# Substitutions in a minibinder against ribosomal protein uS5

The target is small ribosomal subunit protein uS5 from Rickettsiaceae.

Target sequence: MFKEEIVVEHLVNVNRVTKVVKGGRRFSFSACVVLGNKAGKVGYGHGKAKEVGEARLKALQNAKKYMIEVPLYKGRTIHYDVYGKSGAAKVMLRRARAGTGIIAGGAMRFIFDSLGIQDVVAKSFGSSNSYLMIAATLNALKQLETPRVIAERRGLRLNELSVTIYKTFHEG

Starting binder sequence: SLEERVEMLRKIMEKLMELRREAIKAGNEKKAENIKILMYVLPEEYGDEDDAIEDVTDEFMEELQ

Computed backbone of the complex, before any changes:
């Protein structure tokens, strides 16, 4: 069954774009939106239009179109540390224990909130452009898989630990 | 008993950390990474819904960082 519908919408920014034309200036707007269901699903979109409302709507439509799903540890944090980049923007996302909160700068917070993450530490390097930071953060998050799935795919078993565990149970 | 599970988890985690250090020293980056993955999976088998298990888990996850 599909996860809950979108419950959170963040307007990350709105920029006015000015173009000098015959007869003066023309304005258009670009909007950047992050959406999420607070349950591991997040989308990001960018839109441009002559009016702010239209730019926002285009951004919303794009965000819904390109949603990703991120596996979360206990629904509150990421499973392990991941690194991501987009252009000159680089981010490092770290798993955090319960109670840490969202320790992240700028636009990254919108992504974590939209995902339902409660505890995460994020550090950004290089460009602080909001668009690139969001892209880098999403690129990092796309890499996440449940550790058990990774272990199964790689054929990793607790073989050595199984022997130790069996000995402990049978001896103790 | 929860106490027994906590003790067992700690013991196995310590062994895995030792094996990981040996793999790093030997230049076996893939083995070190695989051991790290196993350390992330292990707490589930000891009942990571219990706070005491999560506390031990976090202790080792901090060390991995």
């Amino acid at each position: 069954m599909f996860k809950e519908e979108i419950v959170v919408e963040h307007l990350v920014n709105v920029n006015r774009v000015t173009k000098v034309v015959k007869g003066g200036r023309r304005f258009s707007f670009s909007a950047c939106v992050v959406l999420g269901n607070k349950a591991g699903k997040v989308g990001y979109g960018h839109g441009k239009a002559k009016e702010v409302g239209e730019a926002r709507l285009k951004a919303l439509q794009n965000a819904k179109k390109y949603m990703i799903e991120v596996p979360l540890y206990k629904g509150r944090t990421i499973h392990y540390d991941v690194y991501g980049k987009s252009g000159a923007a680089k981010v490092m996302l770290r798993r955090a224990r319960a109670g840490t909160g969202i320790i992240a700068g700028g636009a990254m917070r919108f992504i974590f909130d939209s995902l339902g993450i409660q505890d995460v530490v994020a550090k950004s390097f290089g460009s602080s452009n909001s668009y690139l930071m969001i892209a880098a953060t999403l690129n990092a998050l796309k890499q996440l898989e449940t550790p058990r799935v990774i272990a199964e795919r790689r054929g990793l078993r607790l073989n050595e630990l199984s022997v130790t565990i069996y000995k402990t149970f049978h001896e103790g | 008993s929860l106490e027994e599970r906590v003790e067992m988890l700690r013991k196995i985690m310590e062994k895995l950390m030792e094996l990981r250090r040996e793999a790093i020293k030997a230049g076996n980056e893939k083995k070190a990474e695989n051991i790290k993955i196993l350390m992330y999976v292990l707490p589930e088998e000891y009942g990571d819904e219990d706070d005491a298990i999560e506390d031990v888990t976090d202790e080792f996850m901090e060390e991995l960082q």

All structures here are modelled, and every effect on binding is predicted from them rather than measured.

Trial 1. The starting binder, our first incumbent, receives M8L/L16R/E54L. M8 has no stable contact, L16 rests on target L161, and E54 forms salt bridges with target K74 and R76. Predicted binding is severely impaired. No reliable pose emerges, but removing an acid beside basic residues and putting charge into a hydrophobic contact are both plausible costs.

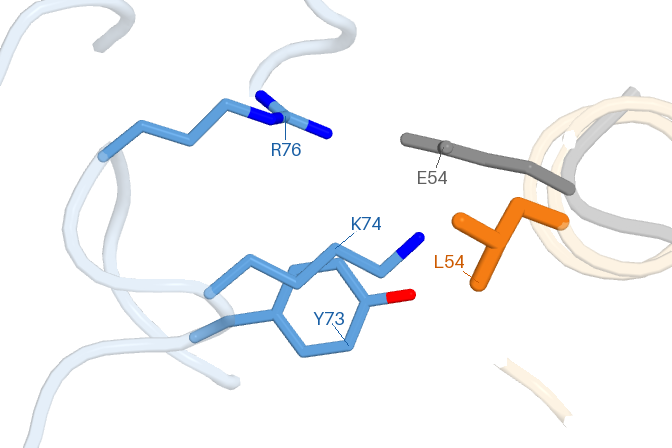
E54L on the earlier pose near target Y73, K74 and R76, with the old side chain gray, the new one orange and the target blue. The close-ups each come from a single predicted structure, whose polar contacts are dashed; the text goes by what most predictions agree on, which may be fewer bonds.

Trial 2. I12F/E33A changes I12, which lies against target I165, and E33, which grazes target R154. The pair is predicted to leave affinity about the same, so the incumbent stays. F12 keeps the I165 contact and adds target S162, suggesting room for a ring but little reward.

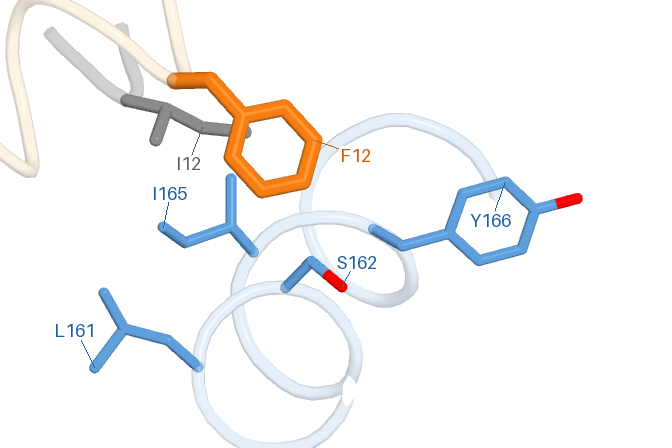
I12F with target L161, S162, I165 and Y166.

Trial 3. I12D/M61L replaces the same isoleucine on target I165 and a methionine that brushes target R95. The variant is predicted to bind more strongly and becomes the incumbent. D12 and L61 contact much what their predecessors did, while binder L38 gains target R157. These small changes do not clearly explain the improvement.

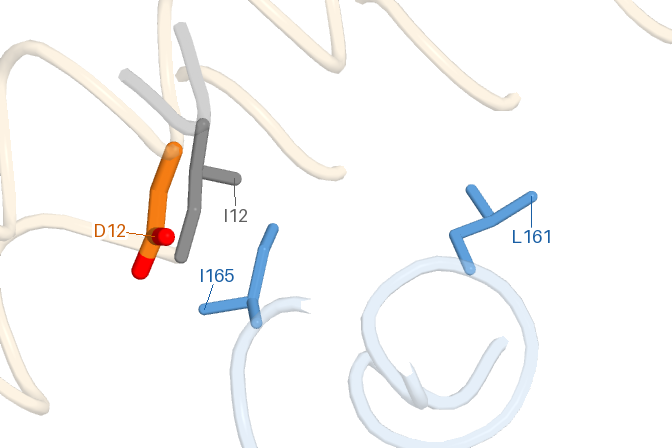
I12D with target L161 and I165.

Trial 4. P43L/I53L/E54D alters two residues without lasting contacts and shortens the acid paired with target K74 and R76. These substitutions greatly loosen modelled binding. D54 keeps its salt bridges and adds a hydrogen bond to target Y73, but binder M8 and L16 lose target F169 and L161. Replacing the proline may reshape helix 2 and shift these distant contacts.

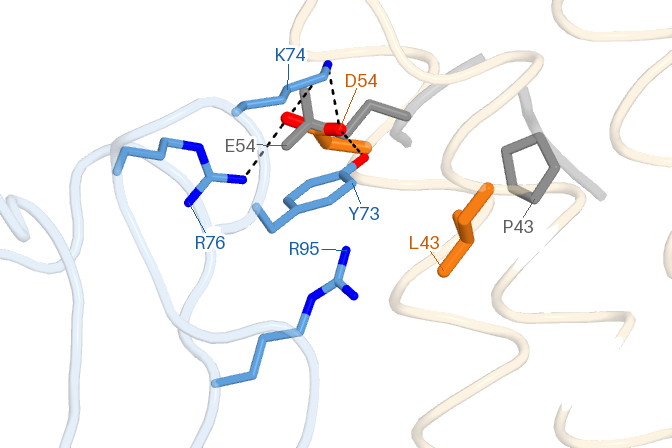
E54D and P43L with target Y73, K74, R76 and R95.

Trial 5. In Y40K/E44D, the original tyrosine sits against target Y80 and P147, and the glutamate pairs with target R148. Predicted binding worsens sharply. The model cannot place the variant with confidence. Lysine probably suits those rings poorly, and aspartate may fall short of the arginine.

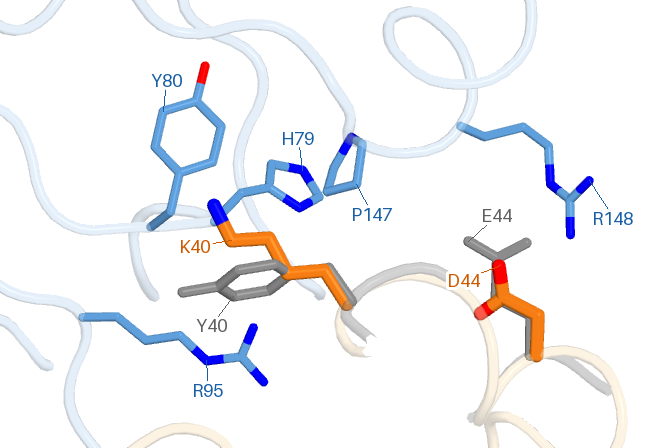
Y40K and E44D on the earlier pose, with target Y80, P147 and R148.

Trial 6. D12V/Y40V changes the residue on target I165 and the tyrosine spanning target Y80 and P147. Computed binding is strongly impaired. V12 still meets I165, but V40 reaches only P147, and binder L38 loses target R157. Valine may be too short for position 40, and its branching is also unfavorable in a helix.

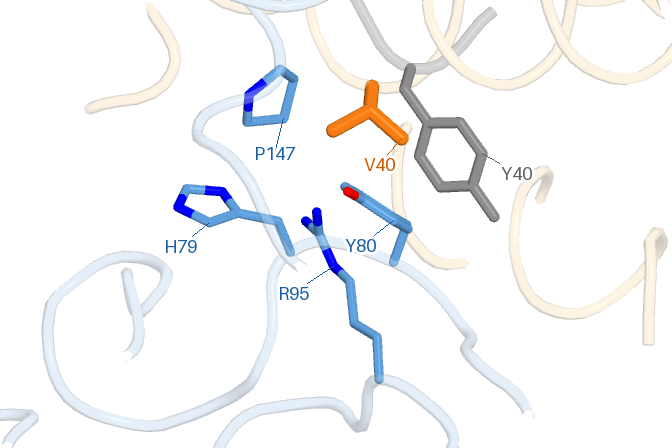
Y40V with target H79, Y80, R95 and P147.

Trial 7. L19Y/L42F/E54L replaces leucines that skim target L161 and rest on target L158, plus the acid facing target K74 and R76. The combination is predicted to reduce affinity greatly. Y19 finds no steady partner, F42 moves to target I165, and L54 cannot form salt bridges. Binder D48 gains one with K74, apparently too little to compensate.

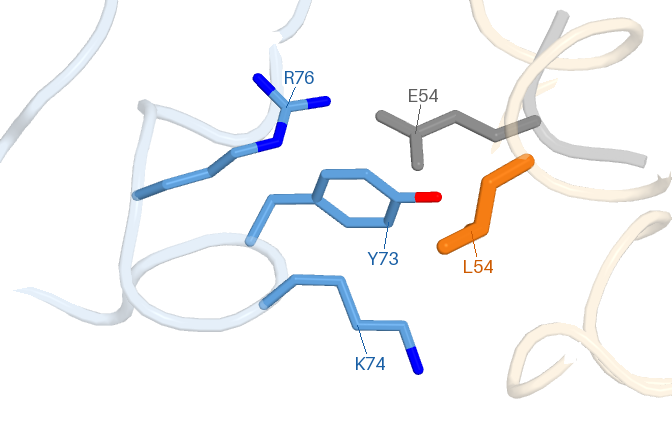
E54L with target Y73, K74 and R76.

Trial 8. K15M/K30E/Y40L changes K15 on target I165, K30 with no regular partner, and Y40 on target Y80 and P147. This variant is predicted to bind more strongly and becomes the incumbent. L40 holds both Y80 and P147, which valine did not, although helix 1 loses some packing. Removing two lysines and adding an acid may suit this arginine-rich surface, but no substitution can be credited alone.

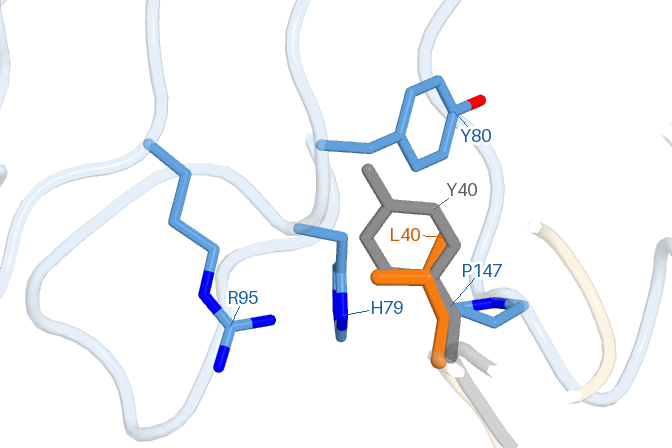
Y40L with target H79, Y80, R95 and P147.

Trial 9. I37F/L38A acts on the middle of helix 2, where I37 meets target I150, A151 and L156, and L38 meets target L156 and L158. The pair loosens predicted binding considerably. F37 turns to target Y80, I150 and R154, while A38 contacts target L158 and F169. Neither now covers L156, so the original shapes probably fit better despite new contacts elsewhere.

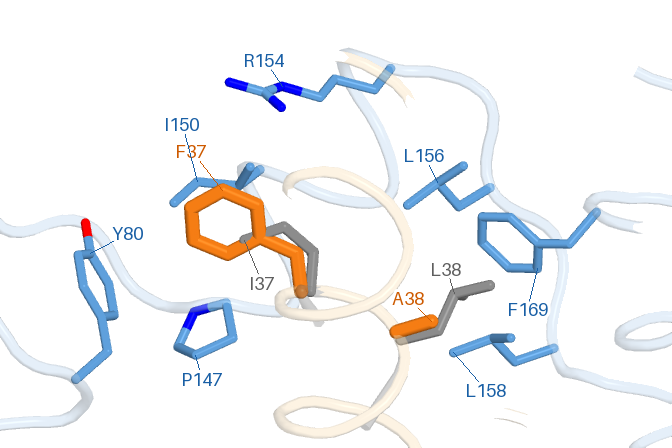
I37F and L38A with target Y80, I150, R154, L156, L158 and F169.

Trial 10. D12I/E44Y/T57V replaces D12, currently without a stable contact, E44, paired with target R148, and T57, which grazes target R95. Modelled binding worsens. I12 reaches target F169, but Y44 gives up the salt bridge, and binder L38 and V41 lose target L158 and R148. The losses along helix 2 likely outweigh the added packing by helix 1.

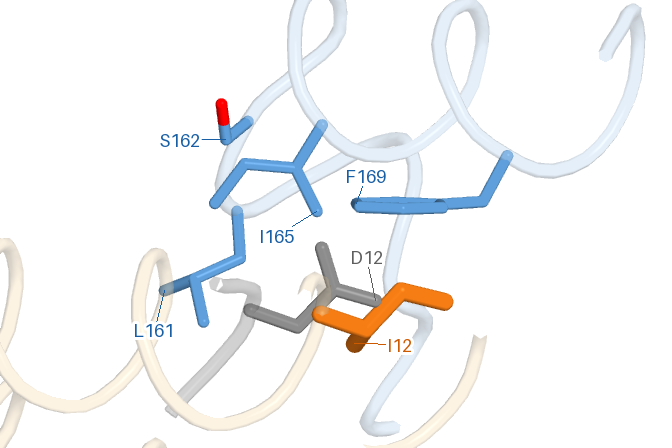
D12I with target L161, S162, I165 and F169.

Trial 11. I37A/V41R/E62V changes I37 on target I150, A151 and L156, V41 on target P147 and R148, and E62, paired with target R97. Binding is predicted to be heavily impaired. No dependable pose results. Plausibly, alanine leaves a cavity, arginine crowds and repels R148, and valine forfeits a charge pair.

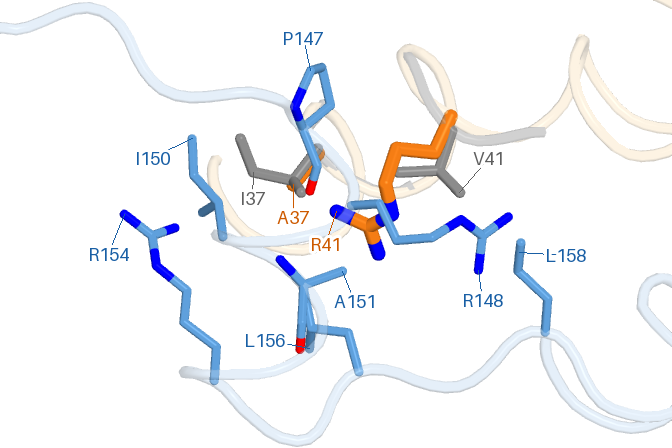
V41R and I37A on the earlier pose, with target P147, R148, I150, A151 and L156.

Trial 12. L16H/K31Y changes two residues that have no persistent target contact in the incumbent. It is predicted to reduce affinity sharply. Both new side chains only brush target L161, which does not explain the drop. Since L16R also appeared in a much poorer variant, this leucine may support the binder's own fold.

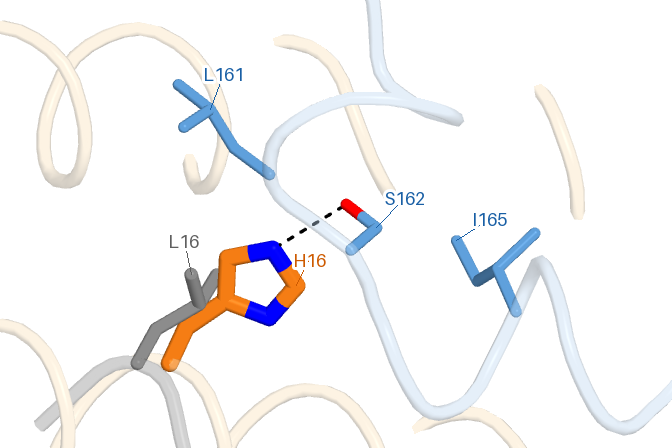
L16H with target L161, S162 and I165.

Trial 13. E33F/N34D/D48T involves E33, grazing target R154; N34, hydrogen-bonded to R154 and resting on target L156; and D48, with a backbone hydrogen bond to target K74. The variant is expected to bind more strongly and becomes the incumbent. F33 lies against target I150 and R154, D34 and binder E30 form salt bridges with R154, and T48 keeps the backbone bond. Surrounding the arginine with a ring and acids likely helps, though no substitution is tested alone.

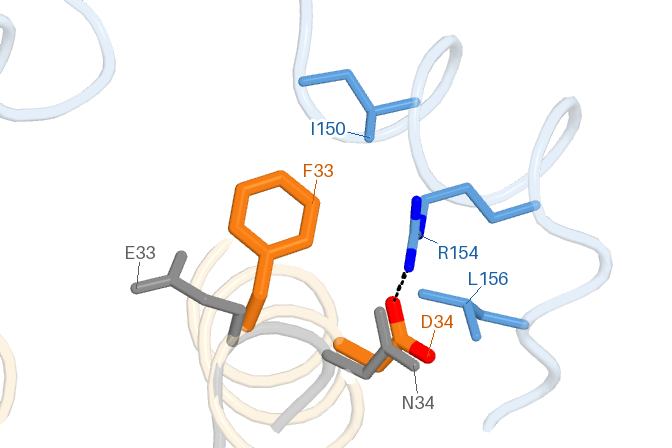
N34D and E33F with target I150, R154 and L156.

Trial 14. F33Y/D34W replaces the ring on target I150 and R154 and the acid paired with R154. The substitutions loosen computed binding markedly. Y33 only skims I150, and W34 spreads over target A151, R154, L156 and F169 without a salt bridge. Binder I37 and L38 lose some of their usual partners, so tryptophan may be displacing better packing.

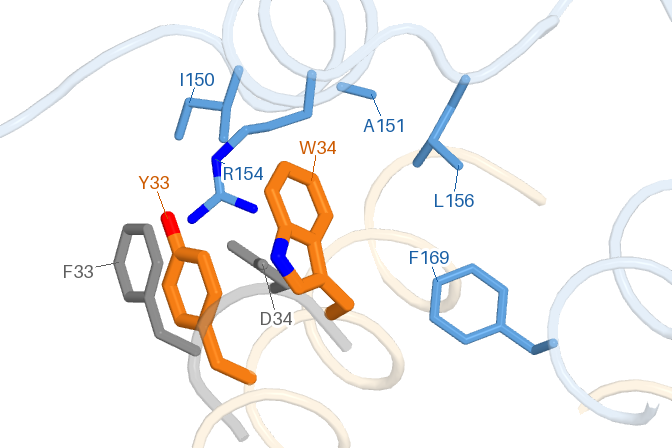
D34W and F33Y with target I150, A151, R154, L156 and F169.

Trial 15. D34V/Y46M removes the same acid from target R154, along with a tyrosine that rests on target I165 and hydrogen-bonds to its backbone. Predicted binding worsens greatly. V34 retains only target L156, M46 has no steady contact, and binder I37 and L38 again lose packing. Both polar interactions may help hold helix 2 in place.

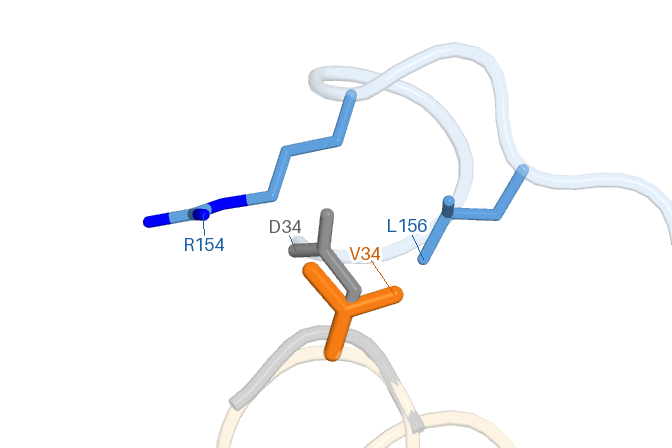
D34V with target R154 and L156.

Trial 16. D12M/E44Q/Q65D changes D12, which now contacts target V163 and hydrogen-bonds to target T164, E44, paired with target R148, and Q65, resting on target R94. Modelled binding is severely impaired. M12 merely grazes target S162, Q44 trades the salt bridge for a hydrogen bond, and D65 sits near the like charge of target D81. Each could contribute, and the last suggests that acids do not suit every site.

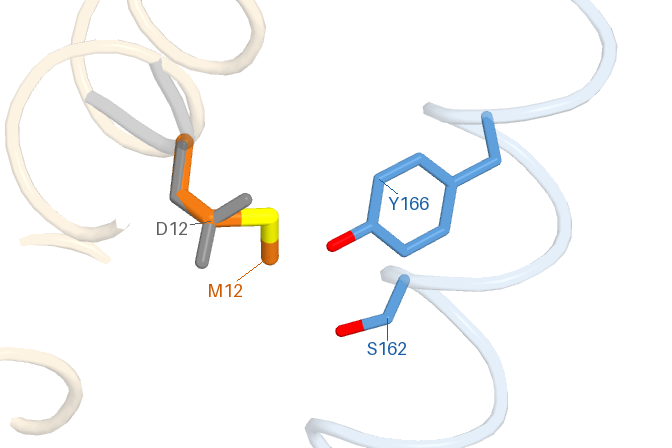
D12M with target S162 and Y166, the old binder laid onto the new pose.

Trial 17. L38R/L40W/T48D changes L38 on target L156, L158 and L161, L40 on target Y80 and P147, and T48, whose backbone bonds to target K74. The set is predicted to reduce affinity greatly. The pose is uncertain. Earlier incumbents carried D48, so charge among the target's leucines or an oversized residue at 40 is the likelier cause.

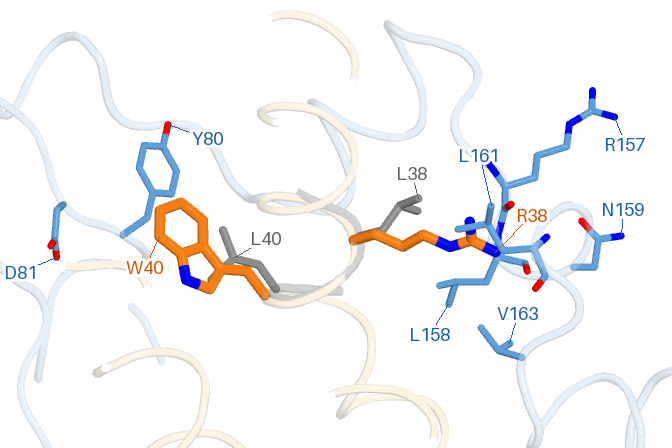
L40W and L38R on the earlier pose, with target Y80, D81, R157, L158 and L161.

Trial 18. E44M/Y46K/L61A replaces the binder's partners for target R148, I165 and R95, respectively. The variant is predicted to bind far less strongly. M44 touches R148 and makes a backbone hydrogen bond but no salt bridge, K46 has no lasting partner, and A61 still meets R95. The lost acid and tyrosine are the likeliest costs.

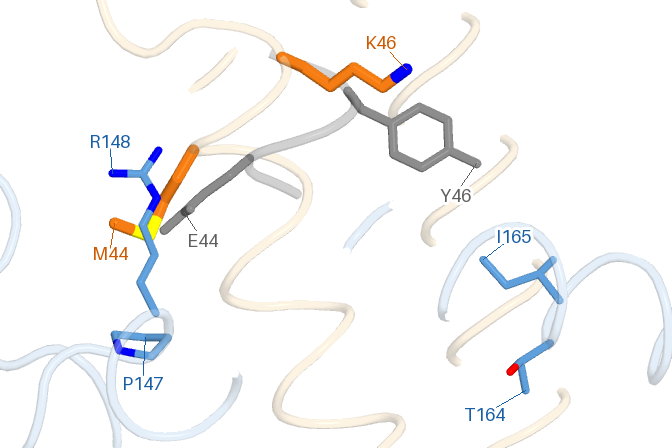
E44M and Y46K with target P147, R148, T164 and I165.

Trial 19. D34Y/L38F/E44Y puts rings in place of the acids paired with target R154 and R148 and the leucine on target L156, L158 and L161. These substitutions loosen predicted binding drastically. No trustworthy pose is found, but lost charge pairing and crowding would agree with earlier trials at these positions.

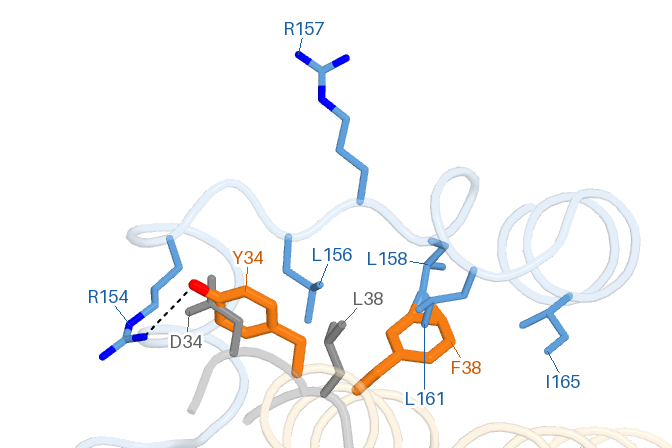
L38F and D34Y with target R154, L156, R157, L158, L161 and I165.

The best design comes from trial 13 and carries I12D/K15M/K30E/E33F/N34D/Y40L/D48T/M61L. Its interface is modelled with confidence, and it is predicted to bind far better than the starting design.

Final binder sequence: SLEERVEMLRKDMEMLMELRREAIKAGNEEKAFDIKILMLVLPEEYGTEDDAIEDVTDEFLEELQ

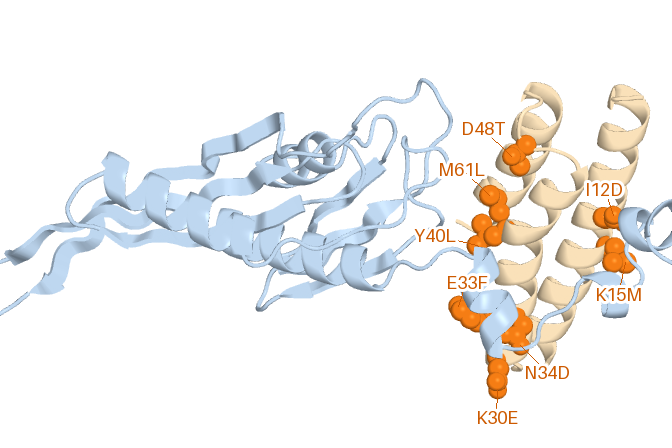
The final complex, with the target pale blue, the binder pale orange and the side chains that differ from the start as orange spheres.

The predictions favor a binder whose helix 2 carries medium-sized hydrophobic side chains: I37 on target I150, A151 and L156; L38 on target L156, L158 and L161; V41 on target P147 and R148; and L40, or tyrosine, spanning target Y80 and P147. Around this core they favor acids facing basic residues: binder E30 and D34 at target R154, E44 and E45 at R148, E54 at K74 and R76, and D58 and E62 at R95 and R97. Binder F33 adds a ring against target R154, while Y46 and D12 hydrogen-bond to target I165 and T164.

The predictions disfavor positive charge or poorly sized residues in the hydrophobic core, bulky or nonpolar residues at binder position 34, replacing L16, E44, Y46 or E54, and an acid beside target D81. Because every trial combines substitutions, these preferences for individual positions remain inferences.